User: The target is a HAD family hydrolase: MVSDAVTTAFDPDDVRTLDGAAEAVAAAADRGPVAVLSNCSVPGLVERTLARSDLDADRFDAIVASVDAGWRKPFDAAFEHAADALGVDAASLVHVGDDPRADGGIRTLGGTFVDVSDVPLTELPAYLEAES

The starting antibody Fv, numbered sequentially along each chain, is: VH: EVQLQESGPSLVKPSQTLSLTCSVTGDSSYFAPWSWIRKFPGNKLEYMGYILRRGYKNYHPSLKSRISITRDTSKNQYYLQLNSVTTEDTATYYCAREVNEYWGQGTSVTVSS VL: DIVLTQSPATLSVTPGDSVSLSCRASQSVHHSLHWYQQKSHESPRLLIKYVSTLESGIPSRFSGSGSGTDFTLSINSVETEDFGMYFCQQSSNGLATFGGGTKLEIK

This is the structural model for those sequences.
């Protein structure tokens, strides 16, 4: 484990803001690089939607949408692109999401999938500290 | 259109610090990393290190003791400092962004007394 | 510490020939393998990213294939502007490394 890099899924079609998201992003950012990795096909939509959710693109080191990367989760290349945007090995990523079919694809590269249904965002800071 | 331009001295004496600036225009993306890469005589490329938007950085292990990469977001500038240079640091230095779709023109640096 | 070995070191061809350039990694880089062209007195130019994705503006005579440790850049019907150096680069473990290059030169 070379880095404490975290990526998070984001679905701009689901405008609900999850409790604890800002605190979870802050905790991830304190430990290492952090990015969004989204299966979004509309340019700029992830950034605009983040602004409405009390998050801002500036909270992240990178924002990677499938429209820009050319690949969508669960394909390896989607996660590899996100890892490259953070300058880390994909095997060292902790990928946080709510769709095991798409987001669980990180396991193919040796990374860790954290399902928010198992570890809510309000609990993510404690999870990250325990896994260090 | 993203454009990168390196600037700095073309001649540096051994034991001094090499300081280079990368000036960026046209950047409207949230992509990282921002990298420094050098090309030695003989066409060997070496990835020196990078910095992310929020200041996270990583360096080539062989350079870690003498390299510093920094940024000034208000000026859209990224900087390379390489301390204690020797003639083996003679190279063309490039700044680049991301998986290197944008490169500066390169700046040739000679280390000689 | 991933070593990329490119072969051949030099490839002499006549315009119109089709060629393949090899890049072998010392351990798996999955799909994080990229190809660059560098002509004399120019900066490197990205041709192909992630093994096979052609960059915008790069002619379709260029293509890439492979996975894991063995990768190939192919040029169908070499044109005079294609002569120069070709480098592979991996990005799979954070700090990129470059291959030693293949010089494509006119026969």
């Amino acid at each position: 484990m070379v880095s404490d890099a975290v990526t998070t899924a984001f679905d701009p079609d689901d405008v609900r803001t999850l409790d604890g998201a800002a605190e979870a992003v802050a905790a991830a950012a304190d430990r290492g690089p952090v990015a969004v990795l989204s299966n979004c096909s509309v340019p700029g939509l992830v950034e605009r939607t983040l602004a409405r959710s009390d998050l801002d693109a500036d909270r992240f080191d990178a924002i990677v949408a499938s429209v820009d990367a050319g690949w969508r989760k669960p394909f390896d290349a989607a996660f590899e692109h996100a890892a490259d945007a953070l300058g880390v090995d994909a095997a060292s990523l902790v990928h946080v999401g709510d769709d095991p079919r798409a987001d669980g694809g990180i396991r193919t590269l040796g990374g860790t999938f954290v399902d928010v249904s198992d570890v809510p965002l309000t609990e993510l800071p404690a999870y990250l500290e325990a896994e260090s | 259109e993203v454009q990168l331009q390196e600037s700095g001295p073309s001649l540096v004496k051994p034991s001094q610090t090499l300081s280079l600036t990368c000036s960026v225009t046209g950047d409207s993306s949230y992509f990282a990393p921002w990298s420094w890469i050098r090309k030695f005589p003989g066409n060997k490329l070496e990835y020196m290190g990078y910095i992310l938007r929020r200041g996270y950085k990583n360096y080539h292990p062989s350079l870690k003791s003498r390299i510093s990469i920094t940024r000034d977001t208000s000026k859209n500038q990224y900087y390379l400092q390489l301390n204690s240079v020797t003639t083996e640091d003679t190279a063309t230095y490039y700044c680049a962004r991301e998986v290197n779709e944008y490169w500066g023109q390169g700046t040739s640096v000679t280390v000689s007394s | 510490d991933i070593v990329l070995t490119q072969s051949p070191a030099t490839l002499s061809v006549t315009p119109g020939d089709s060629v393949s350039l090899s890049c072998r990694a010392s351990q798996s880089v999955h799909h994080s393998l990229h190809w660059y062209q560098q002509k004399s007195h120019e900066s490197p130019r990205l041709l192909i990213k992630y093994v096979s994705t052609l960059e915008s503006g790069i002619p379709s005579r260029f293509s890439g294939s492979g996975s894991g440790t063995d990768f190939t850049l192919s040029i169908n019907s070499v044109e005079t502007e294609d002569f120069g150096m070709y480098f592979c680069q991996q990005s799979s473990n954070g700090l990129a490394t470059f291959g030693g290059g293949t010089k494509l030169e006119i026969k």

Advisor: Every structure and outcome here is a computed prediction, with no lab measurement behind it.

User: Heavy Y30 rests against target E47, A57 and I63. Heavy R53 salt-bridges target D58, touches D61 and hydrogen-bonds to the A57 and F60 backbones. Are heavy Y30I and R53V bad news for binding?

Advisor: Yes, predicted binding weakens, so the start remains the baseline. Both new side chains reach only target D61, the isoleucine faintly. Heavy F31 picks up target D61, A62 and I63, apparently too little to replace the lost packing and polar bonds.

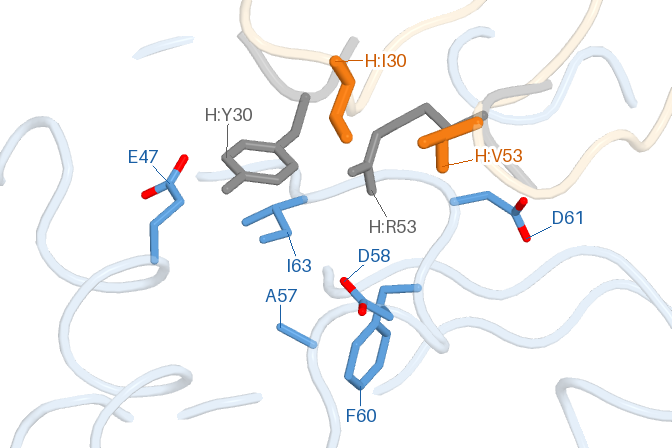
Heavy Y30I and R53V near target E47, D58 and D61, with old side chains gray, new ones orange and target residues blue. Here and below, any dashes link polar atoms that lie close in one sampled model; a bond that most other predictions lack is treated as absent in the text.

User: Light H30 touches target L109, and light S91 hydrogen-bonds to target D84. How would affinity compare with light H30Y and S91K?

Advisor: It is predicted to be lower. The tyrosine keeps target L109 and adds E80, but the lysine meets target D84 without a hydrogen bond, and heavy Y30 loses its packing. Opposite charge may not replace a well-placed hydroxyl, though this step isolates neither mutation.

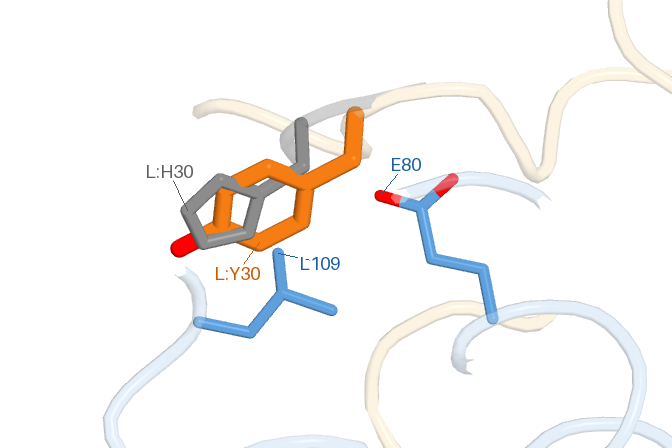
Light H30Y beside target E80 and L109.

User: Heavy R54 contacts target A29 and F60, and holds D61 through a salt bridge and a backbone hydrogen bond. Light N93 touches target D89. Would you expect heavy R54M and light N93I to help?

Advisor: No, they should greatly hinder modelled binding. Methionine keeps the backbone bond to target D61 but loses the salt bridge and the A29 and F60 contacts, while isoleucine only grazes target D89. The missing positive charge is a plausible cause.

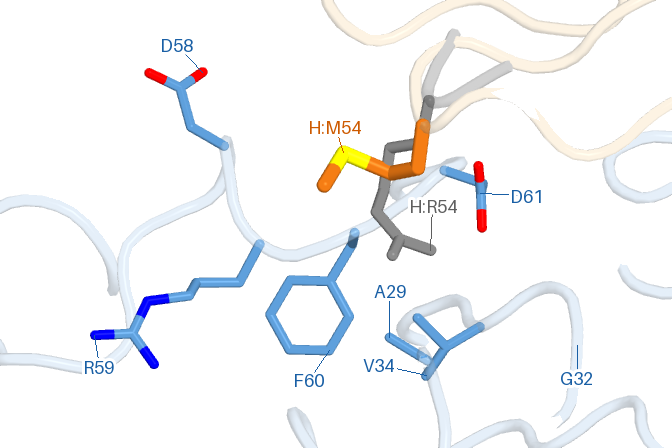
Heavy R54M near target A29, F60 and D61.

User: Heavy A32 brushes target D61 and A85, and heavy Y56 lies against target P33. If we make heavy A32L and Y56F, do we lose affinity?

Advisor: No, predicted affinity is about the same, and the baseline stays. Leucine only brushes target D61, while phenylalanine covers target G32 and P33, suggesting the hydroxyl is dispensable. Elsewhere, heavy Y30 loses its packing as heavy F31 gains some.

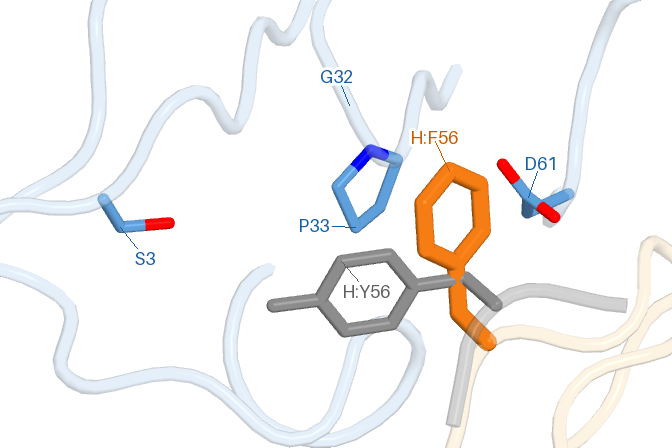
Heavy Y56F beside target G32 and P33.

User: Light S91 bonds to target D84, and light G94 skims target G87, V88 and D89. Are light S91V and G94M bad news?

Advisor: Yes, predicted binding is far worse, with no reliable placement from which to read contacts. Valine lacks serine's hydroxyl, and methionine might crowd the glycine's site.

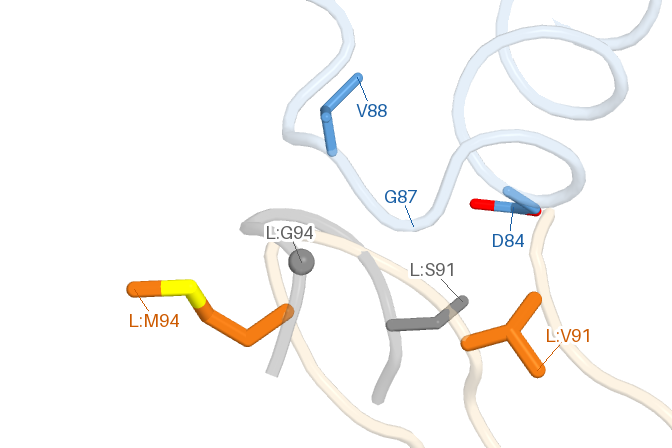
Light S91V and G94M near target D84, G87 and V88.

User: Heavy Y30 meets target E47, A57 and I63, and heavy P33 sits on target A85. How would a version with heavy Y30N and P33Y compare?

Advisor: Its expected affinity is much lower. The pose is uncertain, so the explanation is tentative: asparagine offers less packing surface, and tyrosine may be too bulky for the proline's space.

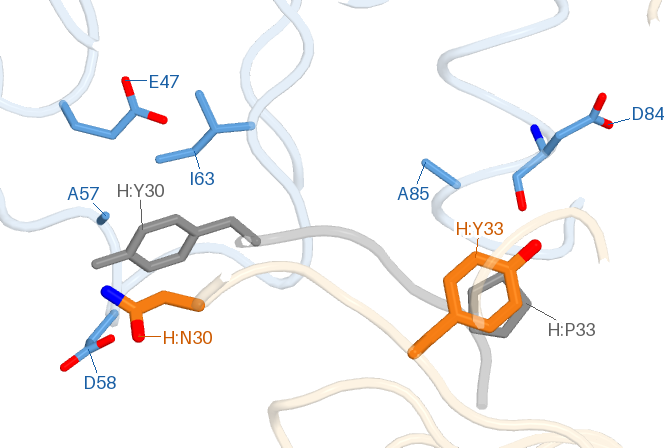
Heavy Y30N and P33Y, laid onto the baseline's pose, near target E47, I63 and A85.

User: Would heavy Y30N help alongside heavy R53Q, which replaces the arginine paired with target D58?

Advisor: No, the pair is predicted to hinder engagement. Asparagine scarcely reaches target D61. Glutamine keeps the bond to the target F60 backbone but loses the D58 salt bridge. Lost charge and lost aromatic packing could both contribute.

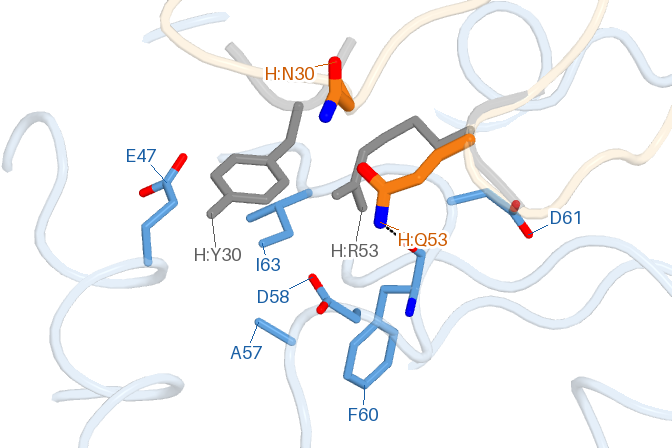
Heavy Y30N and R53Q near target D58, F60 and D61.

User: With heavy R53 bridging to target D58 and heavy Y56 against target P33, do heavy R53V and Y56V cost affinity?

Advisor: Yes, computed affinity falls sharply, and no dependable pose emerges. The earlier pair containing heavy R53V does less harm, hinting that the ring at heavy 56 matters too.

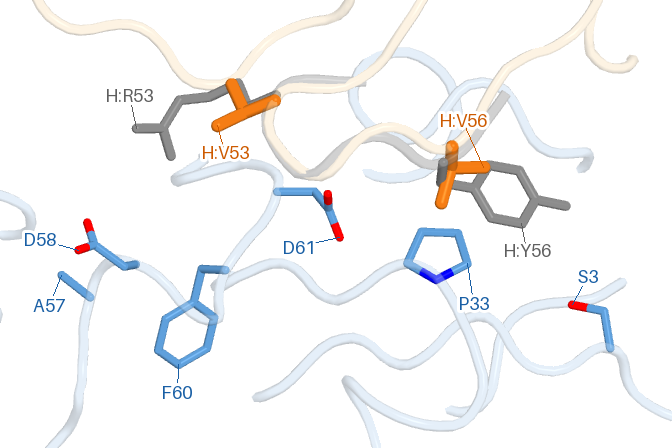
Heavy R53V and Y56V near target P33, D58 and D61.

User: Heavy P33 touches target A85, and heavy R54 salt-bridges target D61. Are heavy P33S and R54K bad for binding?

Advisor: Yes, the prediction is far worse, and the contacts are too uncertain to describe. Lysine keeps the charge, so arginine's broader bonding group may matter, or serine may give up useful nonpolar packing.

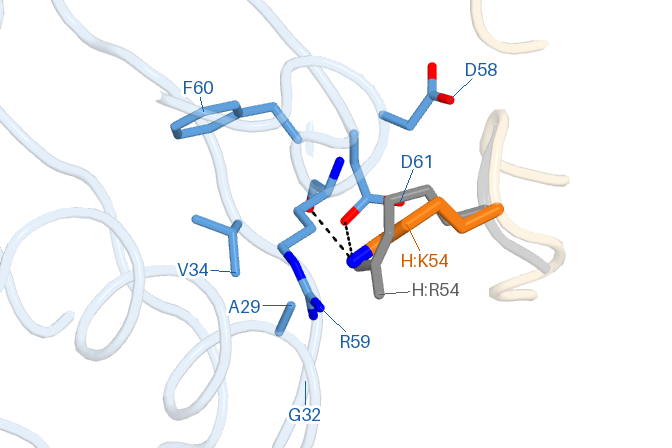
Heavy R54K near target A29, G32 and D61.

User: Light S32 grazes target E80 and D84, and light S92 grazes target V88, D89 and A90. How does affinity compare with light S32K and S92Y?

Advisor: It is predicted to be much lower, without a trustworthy pose. These sites may lack room for large side chains, even a lysine near acidic residues.

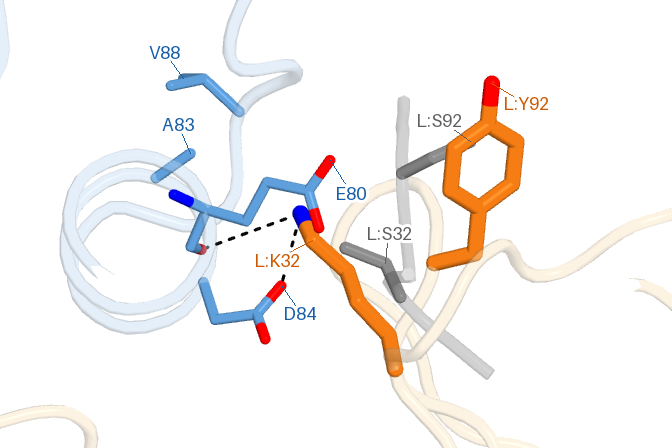
Light S32K and S92Y near target E80, D84 and V88.

User: Heavy N58 has no consistent target contact, and light H30 touches target L109. Should heavy N58R and light H30R help?

Advisor: Yes, predicted binding improves, and both mutations enter the baseline. Heavy R58 hydrogen-bonds to the target G87 backbone. Light R30 keeps target L109, adds E80 and salt-bridges D89. Arginine's reach and charge probably suit this acidic surface, though neither mutation can take sole credit.

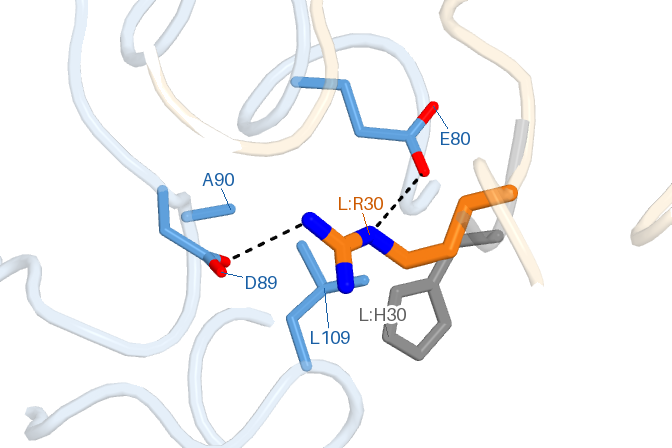
Light H30R among target E80, D89 and L109.

User: Heavy P33 rests on target A85, and heavy Y56 on target P33. Do we lose affinity with heavy P33L and Y56H?

Advisor: No, predicted affinity rises, and the baseline takes both. Leucine lightly touches target D84 through G87, while histidine lies against target G32 and P33. Phenylalanine makes those same contacts in an earlier, neutral step, so the contacts do not clearly explain this gain.

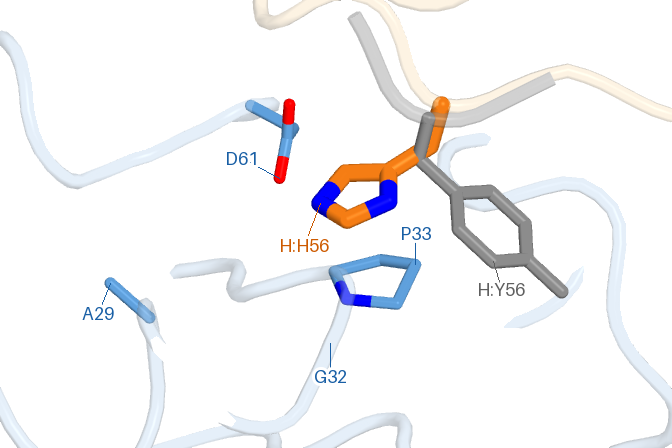
Heavy Y56H beside target G32 and P33.

User: Heavy A32 brushes target D61, while light R30 touches target E80 and salt-bridges D89. Are heavy A32V and light R30Y bad news?

Advisor: Yes, modelled binding falls below the new baseline. Valine still only brushes target D61. Tyrosine contacts target L109 instead of E80 and D89. The lost salt bridge likely outweighs new hydrogen bonds from light S32 to target E80.

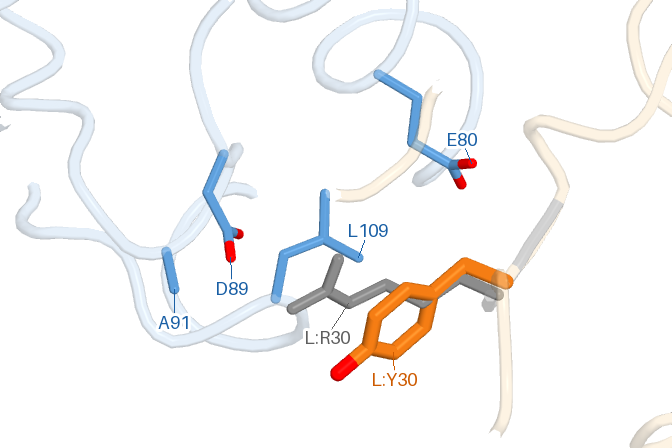
Light R30Y near target E80, D89 and L109.

User: Heavy R53 now bonds to the target D58 and F60 backbones, salt-bridges D58 and touches D61. Light R30 pairs with target D89. How would heavy R53H with light R30Y compare?

Advisor: Expected affinity is lower, so the baseline holds. Histidine retains only target D61, and tyrosine again settles on target L109. Light S32 bonds to target E80 and heavy F31 reaches target A57, but these seem not to repay two lost salt bridges.

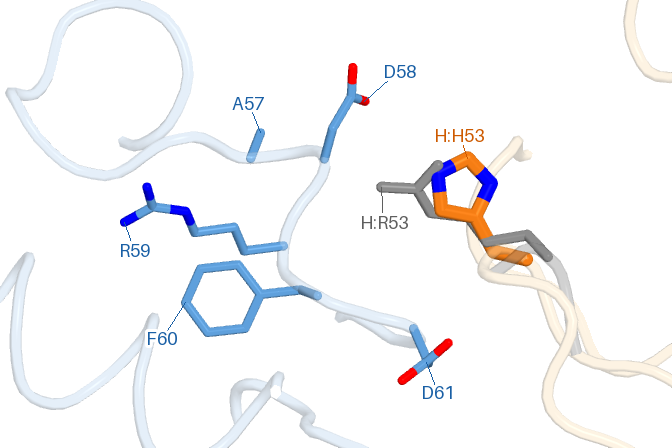
Heavy R53H near target D58, F60 and D61.

User: Which design comes out best, and what does this target want?

Advisor: The best carries heavy P33L, Y56H and N58R with light H30R, and is predicted to bind far better than the start: VH: EVQLQESGPSLVKPSQTLSLTCSVTGDSSYFALWSWIRKFPGNKLEYMGYILRRGHKRYHPSLKSRISITRDTSKNQYYLQLNSVTTEDTATYYCAREVNEYWGQGTSVTVSS VL: DIVLTQSPATLSVTPGDSVSLSCRASQSVRHSLHWYQQKSHESPRLLIKYVSTLESGIPSRFSGSGSGTDFTLSINSVETEDFGMYFCQQSSNGLATFGGGTKLEIK

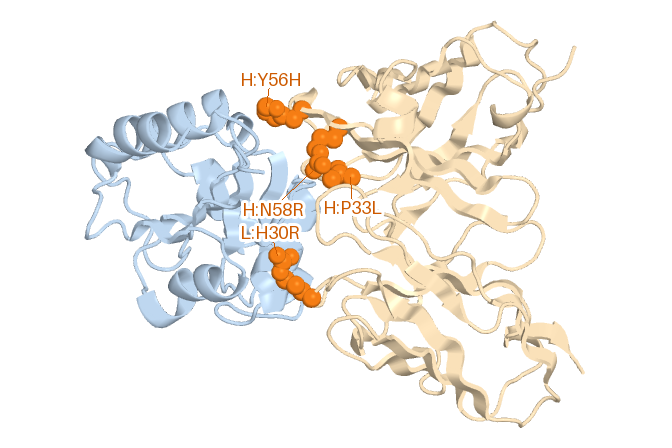
The final complex, with the target pale blue, the binder pale orange and the side chains changed from the start as orange spheres.

The predictions favor arginines facing the target's aspartates: heavy R53 at D58, heavy R54 at D61 and light R30 at D89. Hydrogen bonds support them, from heavy Y50 and R58 to the target G87 backbone, heavy Y30 to target D58, light H31 to target E80, and light Y50 and S91 to target D84.

For packing, they favor a ring at heavy 56 over target G32 and P33, with nonpolar heavy F31 along target F60 through I63 and heavy L52 against target P33, D61 and L86. Leucine is accommodated at heavy 33, whereas pairs placing tyrosine or serine there fare badly.

They argue against replacing the salt-bridging arginines, removing the rings at heavy 30 or 56, or enlarging light 32, 91, 92 and 94. Since every step pairs two mutations, these single-position preferences remain inferences.